# Editing a minibinder against an ADF-H domain-containing protein

The target is an ADF-H domain-containing protein from Sar.

Target sequence: MSGIEATPAAIEFYNNFKLQRNRKGDKYRYVIYRILNKDTEIDIDEKGDWDASWDDFVDALANAKDEKGKGKGAYAIFDFDAETADGRVQEKLVFVAFTPDTLPVKQKMLYGSTRESFKSELGSGLALVIQASSLDDLEQDKVNKNFK

Starting binder: MSEEEREERRERREEKLEREAKEIIRFLKKTSNPEDKEEALDELYELWQKIDVNDARVKRKIIDLLDEVL

Backbone model:
């Protein structure tokens, strides 16, 4: 959606994140972006340490609640170790658009209408895009099957 | 069916969806019952999802109208 854009910091983080395995320095397993600042921008809300698991990531998405106990929407990226059928491991960036069932309707609309614009701002590097409303959409084995 | 006929049918469908969305928003302005409000919001979201993603102006207009009610 026009009008909600990623901050320069959010974009800069992604550009470093997608190249992190080729560089020295701190690595992150995942980043969680949210629509923030009274629904005006997308910015970094959480980062997962390199030792975080896929389950830690899913828990971070699912356990995020607003002050009214409602779920939070997210655009999140996980640096996924995809295992191919022949046992090789490949680095794959998995983009998750998370809109839990309890997310308020206005927020579902904002995340739904902003997703493609945000992906365009990020540019290249995403190997898989998942739209998820529940944890069933995020089972690790199901995600890995998309990589063969 | 001609390309012009397809476009005209699409426009009429989008106009109908927009009118229905506005009716739900008017109901939201008047209702104080939380359960009725929640049901109406769910109906609005389902209808909003049917509006073509390429009609960003219409989809955004509905979000703005909803924001005024909430």
């Amino acid at each position: 959606m026009s009008g909600i854009e990623a901050t320069p910091a959010a974009i800069e983080f992604y550009n470093n994140f997608k190249l992190q395995r080729n560089r020295k320095g701190d690595k992150y397993r995942y980043v969680i972006y949210r629509i923030l600042n009274k629904d005006t921008e997308i910015d970094i809300d959480e980062k997962g340490d390199w030792d975080a698991s896929w389950d830690d990531f899913v828990d971070a998405l699912a356990n995020a609640k607003d002050e009214k106990g409602k779920g939070k929407g997210a655009y999140a990226i996980f640096d996924f170790d995809a295992e191919t059928a022949d046992g090789r491991v490949q680095e794959k960036l998995v983009f998750v658009a998370f809109t839990p069932d309890t997310l308020p309707v206005k927020q579902k609309m904002l995340y739904g209408s902003t997703r493609e614009s945000f992906k365009s701002e990020l540019g290249s590097g995403l190997a898989l895009v998942i739209q998820a409303s529940s944890l069933d959409d995020l089972e690790q084995d199901k995600v890995n099957k998309n990589f063969k | 069916m001609s390309e012009e006929e397809r476009e005209e049918r699409r426009e009429r469908r989008e106009e109908k969806l927009e009118r229905e969305a506005k009716e739900i928003i008017r109901f939201l302005k008047k209702t104080s019952n939380p359960e009725d409000k929640e049901e109406a919001l769910d109906e609005l979201y389902e209808l909003w999802q049917k509006i073509d993603v390429n009609d960003a102006r219409v989809k955004r207009k509905i979000i703005d109208l909803l924001d005024e009610v909430l």

All structures and binding effects described here are computed predictions, not laboratory measurements.

## 1. W48H

W48H reduces predicted binding, so the starting binder remains the working design. W48, on binder helix 2, lies against the target's M109 and S113. The smaller histidine reaches only M109, which suggests that the broad indole ring provides useful coverage in this design.

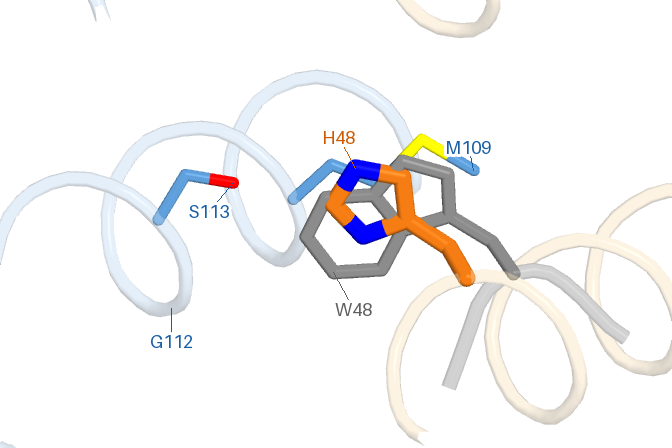
W48H near target M109, G112 and S113, with the old side chain gray, the new one orange and target residues blue. Throughout, dashed lines are the polar contacts of just the one model drawn; the text follows the consensus of the predictions, so the two can differ.

## 2. D42V/D67Q

D42V/D67Q comes out far behind in the prediction, with no reliable placement on the target. Binder D42 only grazes target V105, whereas D67 on helix 3 forms a salt bridge with target K106. Neutral glutamine cannot supply that charge, a plausible cost, though either edit could be responsible.

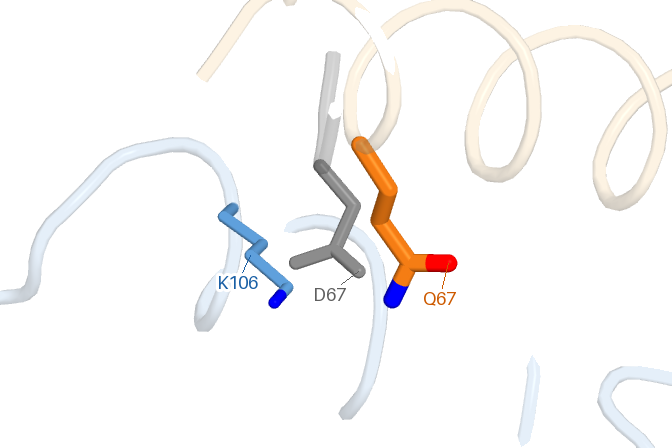
D67Q beside target K106.

## 3. W48S/R60T

W48S/R60T is predicted to impair binding severely, leaving the binder's position uncertain. In the working design, W48 covers target M109 and S113, while R60 rests on target M1 and hydrogen-bonds to the backbone of S2. Two short polar side chains probably cannot span those surfaces.

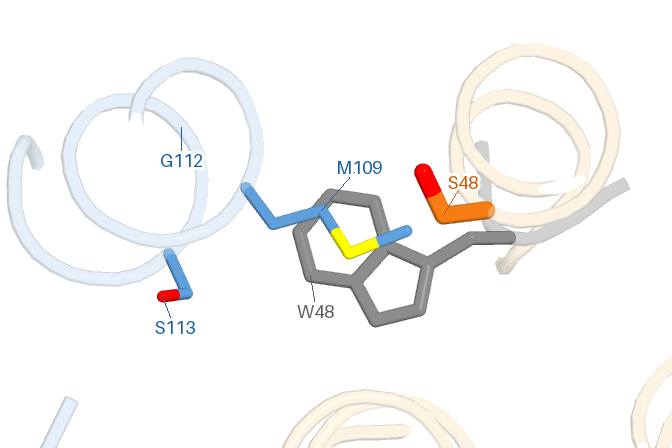
W48S, overlaid on the earlier design's pose, with target M109, G112 and S113.

## 4. L41A/L44K

With L41A/L44K, the modelled interface deteriorates sharply and no convincing complex emerges. The two helix 2 leucines meet target V105 and M109, respectively. Alanine shortens one side chain and lysine puts a charge on the other, both likely poor matches for this hydrophobic patch.

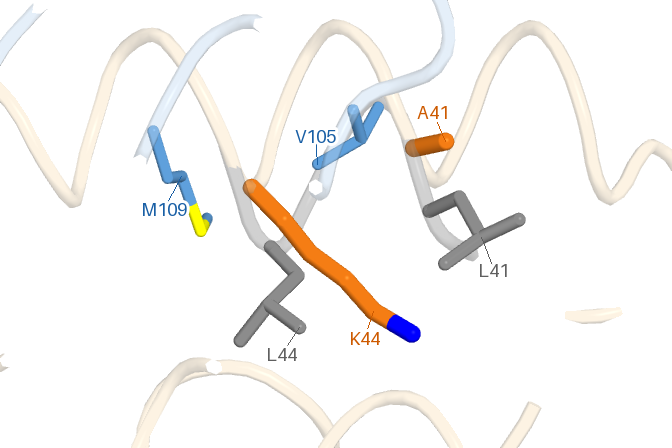
L41A/L44K facing target V105 and M109.

## 5. A56V/R60F

A56V/R60F improves predicted binding and becomes the working design. On helix 3, F60 gives up arginine's hydrogen bond to target S2 but touches both M1 and S113. Binder W48 now also reaches target G112, and binder D64 hydrogen-bonds to the backbone of target M1.

A56 only brushes that methionine and V56 makes no lasting contact, so aromatic packing at position 60 is the likelier explanation, although the edits are not tested separately.

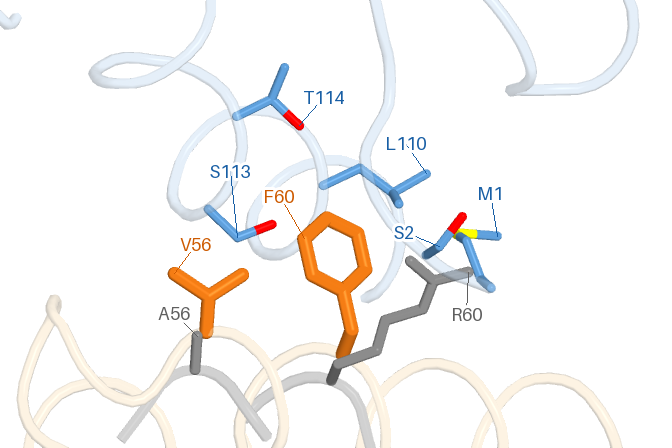
A56V/R60F with target M1, S2, L110, S113 and T114.

## 6. W48T/I63V

W48T/I63V greatly reduces predicted binding, and the complex cannot be modelled with confidence. Binder W48 and I63 approach target M109 from different helices, with I63 also meeting target K106 and L110. Shrinking both may remove too much packing from the middle of the interface.

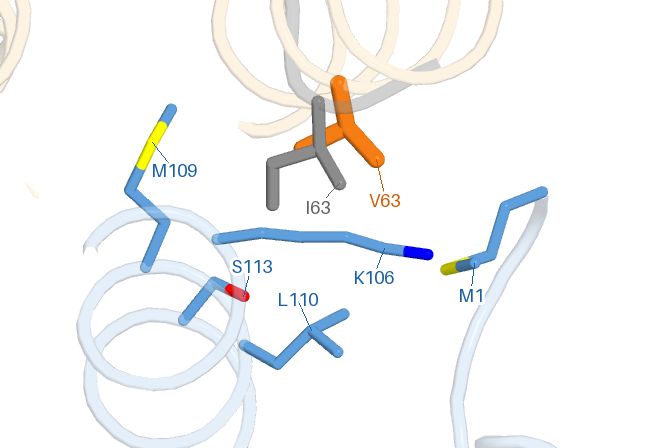
I63V, overlaid on the earlier design's pose, near target K106, M109 and L110.

## 7. L66I/L70R

L66I/L70R falls far behind in the prediction and yields no dependable binding arrangement. Binder L66 leans on target K106, which the terminal L70 just skims. Isoleucine branches closer to the backbone and arginine adds positive charge near a lysine, so either could be unfavorable.

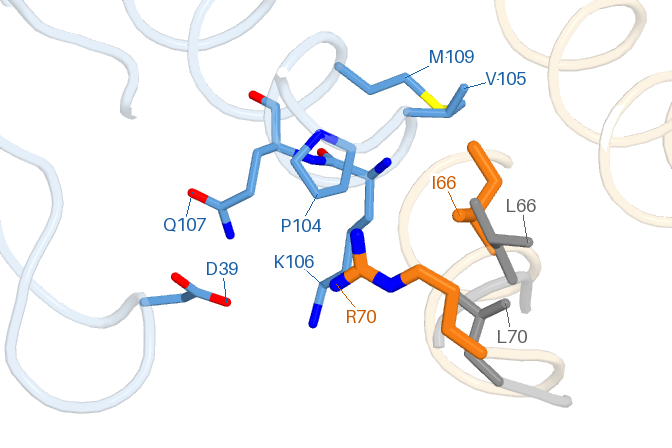
L66I/L70R, overlaid on the earlier design's pose, near target V105, K106 and M109.

## 8. F60K/L66V

F60K/L66V is predicted to impair binding. Binder K60 retains target M1 but loses S113, and V66 touches target M109 in place of K106. The hydrogen bond from binder D64 to target M1 also disappears. A flexible lysine may fill this site less well than a flat ring, though the valine could contribute too.

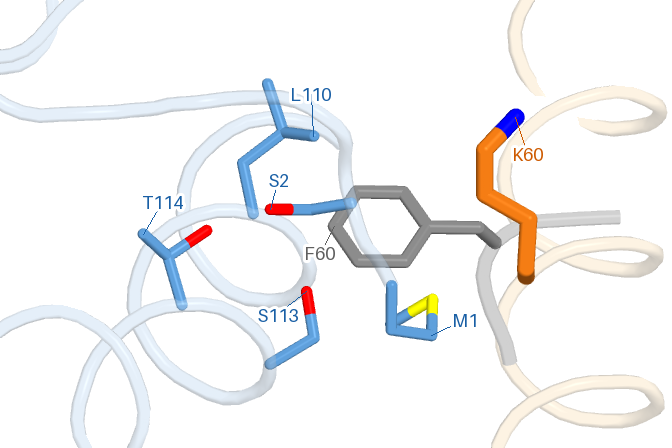
F60K among target M1, S2, L110, S113 and T114.

## 9. Y45W

Y45W sharply reduces predicted binding, leaving no trustworthy model of the complex. Y45 on binder helix 2 sits against target V105, K108 and M109. Being aromatic is evidently not enough here: the larger indole may not fit the space that tyrosine occupies.

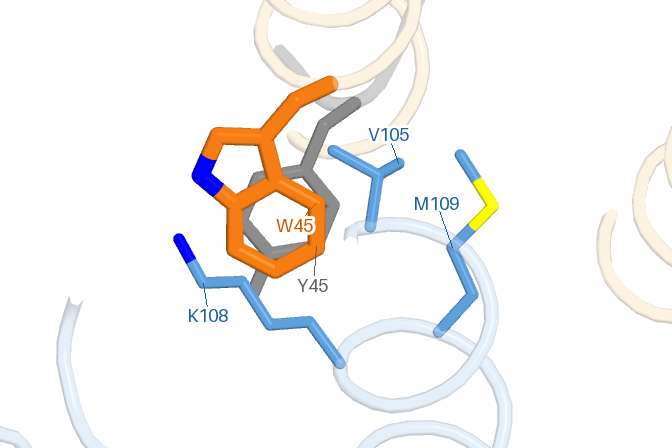
Y45W beside target V105, K108 and M109.

## 10. L41S/F60A

The modelled interface deteriorates with L41S/F60A. Binder S41 still touches target V105, but A60 loses the ring's contacts with target M1 and S113. Binder W48, I63 and D64 also lose links to target G112, L110 and M1, respectively. This hints that F60 helps seat its neighbors, although serine's effect cannot be separated out.

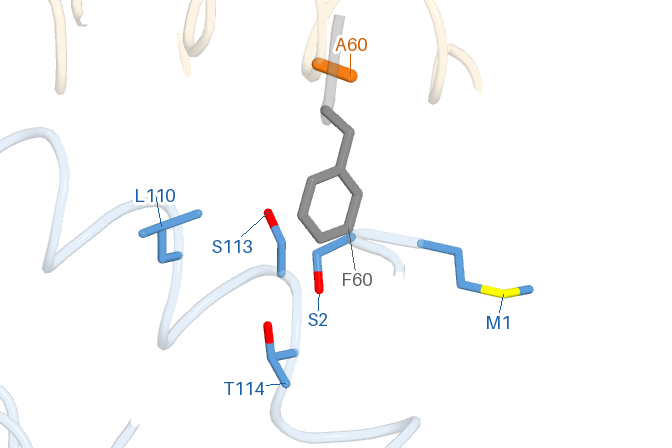
F60A with target M1, S2, L110, S113 and T114.

## 11. F60Y

F60Y leaves predicted binding essentially unchanged, and the working design keeps F60. Tyrosine preserves the contacts with target M1 and S113, adds G3 and I4, and hydrogen-bonds to T114. More contacts need not mean a gain, perhaps because burying a hydroxyl costs its interactions with water.

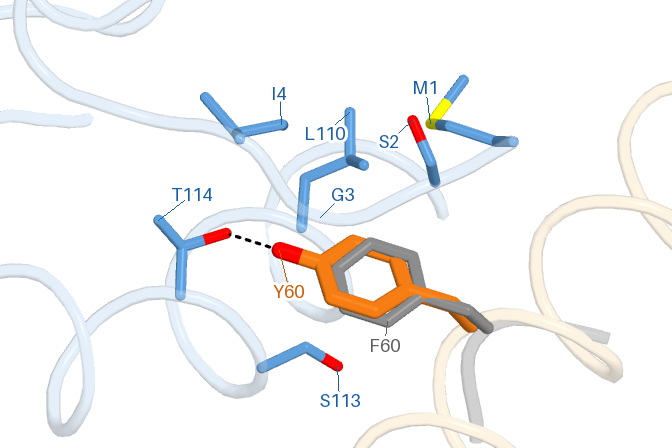
F60Y near target M1, G3, I4, S113 and T114.

## 12. L66Y/D67N

L66Y/D67N comes out about level in the prediction and is not adopted. Binder Y66 still rests on target K106, and N67 replaces the salt bridge to it with a hydrogen bond. Binder I63 loses that lysine, but W48 gains a hydrogen bond to target S113, while binder V53 and K59 reach target E116 and S113. These gains may offset the lost charge pair.

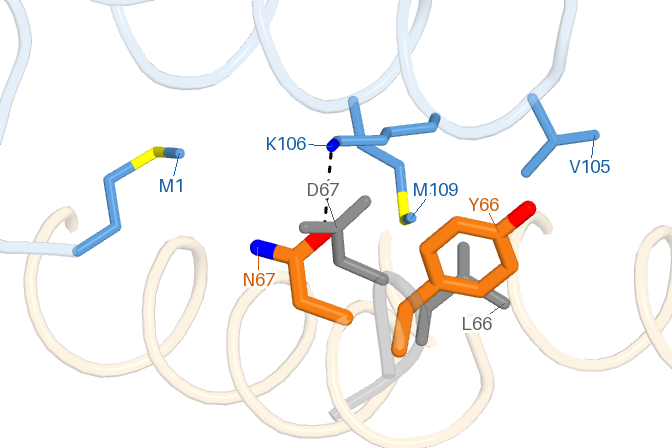
L66Y/D67N with target M1, V105, K106 and M109.

## 13. I63V/L70G

I63V/L70G reduces predicted binding. Where binder I63 spans target K106, M109 and L110, valine meets only M109, and binder F60 slips off target M1. G70 loses just a marginal contact with target K106. The shorter side chain at 63 therefore looks the likelier cause, though glycine could also loosen the binder's end.

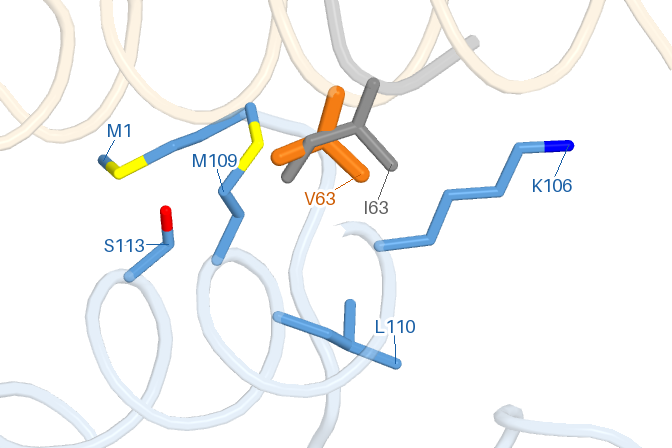
I63V facing target K106, M109 and L110.

## 14. L47V/D64N

L47V/D64N comes out ahead in the prediction, and both edits join A56V/R60F in the working design. Neither leucine nor valine at binder position 47 consistently touches the target. N64 removes a negative charge and only grazes target M1, where D64 has packing and a backbone hydrogen bond. The contacts do not explain this gain.

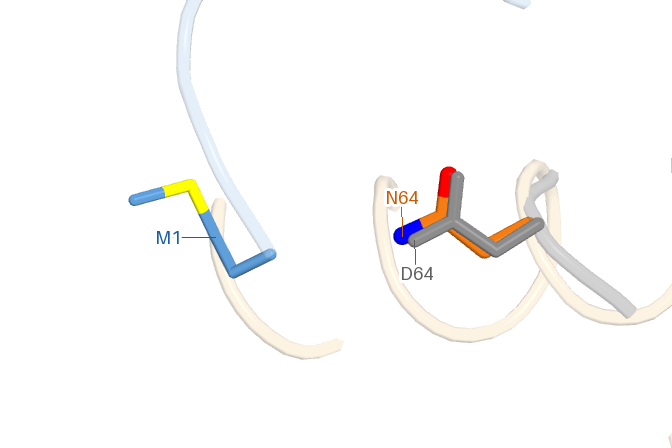
D64N beside target M1.

## 15. W48Y/I63L

W48Y/I63L is predicted to impair binding greatly. Binder Y48 hydrogen-bonds to target S113 and the M109 backbone but loses G112, while L63 keeps target M109 and L110 but loses K106. Binder L44 and K59 gain contacts with target M109 and S113. A poorer fit around M109 may outweigh these additions, but the contacts hardly account for so large a drop.

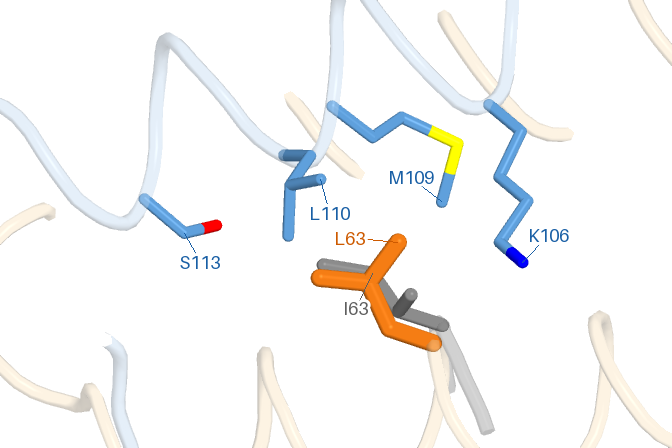
I63L among target K106, M109, L110 and S113.

## 16. D67L

With D67L, predicted binding is drastically reduced and the binder finds no reliable position. Leucine can form neither aspartate's salt bridge to target K106 nor the hydrogen bond that asparagine makes in variant 12. That lysine appears to need a polar partner, and the glutamine in variant 2 hints that length may matter as well.

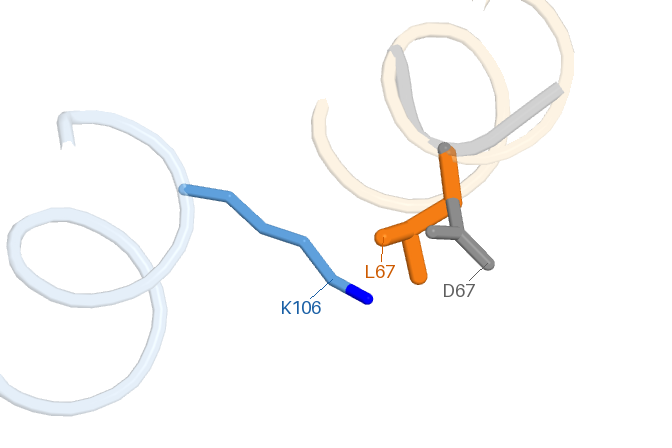
D67L, overlaid on the earlier design's pose, beside target K106.

## 17. W48H

W48H now improves predicted binding and enters the working design. Histidine holds target M109 while giving up G112 and S113. Around it, binder L44 gains target M109 as Y45 loses it, and binder V53 and K59 pick up target E116 and S113.

The same edit comes out behind in variant 1, so its effect depends on the edits adopted since. One possibility is that with F60 covering target S113, a smaller ring at 48 lets the helices settle differently at little cost.

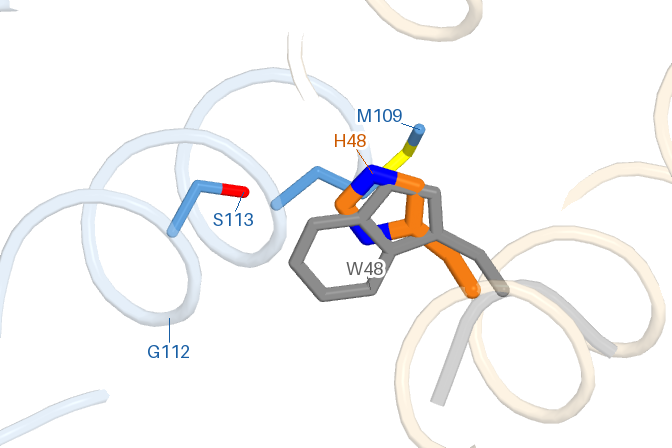
W48H with target M109, G112 and S113.

## 18. K59T/F60W

K59T/F60W makes the modelled interface deteriorate severely. Binder W60 touches the same target residues as F60 now does: M1 through I4, L110 and S113. T59 nearly loses target S113, binder H48 gains a hydrogen bond to it, and binder I63 loses target K106. Indole bulk, the loss of lysine's reach, or both may be responsible.

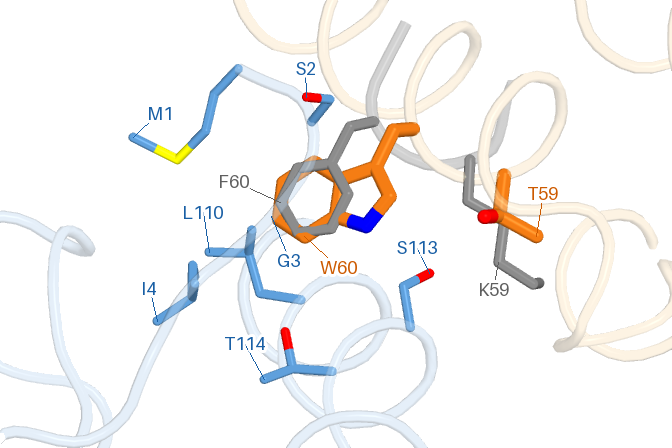
K59T/F60W near target M1 through I4, L110 and S113.

## 19. K59F/F60W

K59F/F60W lands far behind in the prediction, without a credible bound arrangement. Adjacent bulky rings may crowd target S113, which binder K59 and F60 both touch. Tryptophan at 60 is common to this variant and the previous one, but each also replaces K59, so the cause stays open.

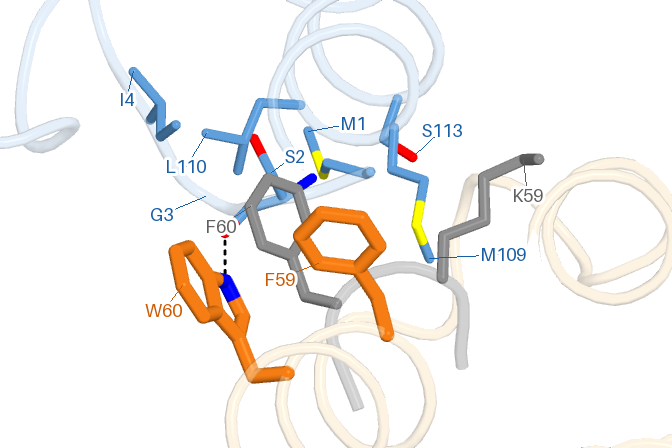
K59F/F60W near target M1 through I4, M109, L110 and S113.

## What the target wants

The best design carries L47V/W48H/A56V/R60F/D64N. It comes out far ahead of the start in the prediction, with a confidently modelled interface.

Final binder: MSEEEREERRERREEKLEREAKEIIRFLKKTSNPEDKEEALDELYEVHQKIDVNDVRVKFKIINLLDEVL

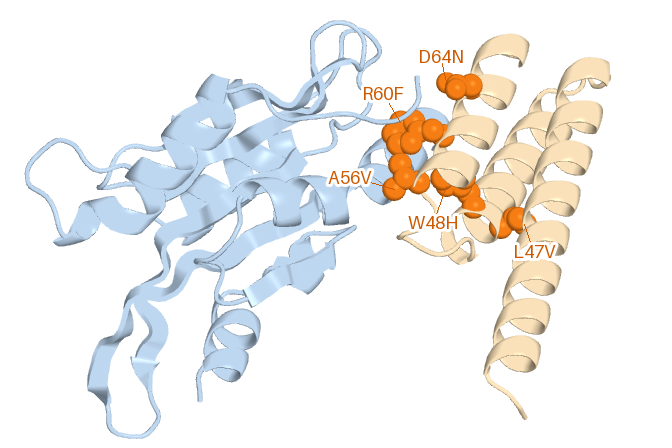
The final complex, with the target pale blue, the binder pale orange and side chains that differ from the start as orange spheres.

The predictions favor closely fitted, largely hydrophobic packing along the target helix bearing V105, M109 and L110. Binder L41, L44, Y45, I63 and L66 provide it, with isoleucine apparently well shaped for position 63. Position 48 favors a ring against target M109: tryptophan at the start, histidine in the later setting.

At binder position 60, the models favor phenylalanine or tyrosine bridging the target's N-terminus and S113. At 67 they favor a short polar partner for target K106, either aspartate or, alongside L66Y, asparagine. Binder V53 and K59 add packing on target E116 and S113, and N64 hydrogen-bonds to the target M1 backbone in the final model.

The predictions argue against tryptophan at binder position 45 and leucine at 67. Paired edits also caution against shrinking 41, 60 or 63, placing charge at 44, using serine or threonine at 48, or introducing W60 while replacing K59, and both W48Y/I63L and L66I/L70R fare poorly. Extra hydrogen bonds alone do not guarantee better predicted binding, and an edit rejected once can be worth retrying after its neighbors change.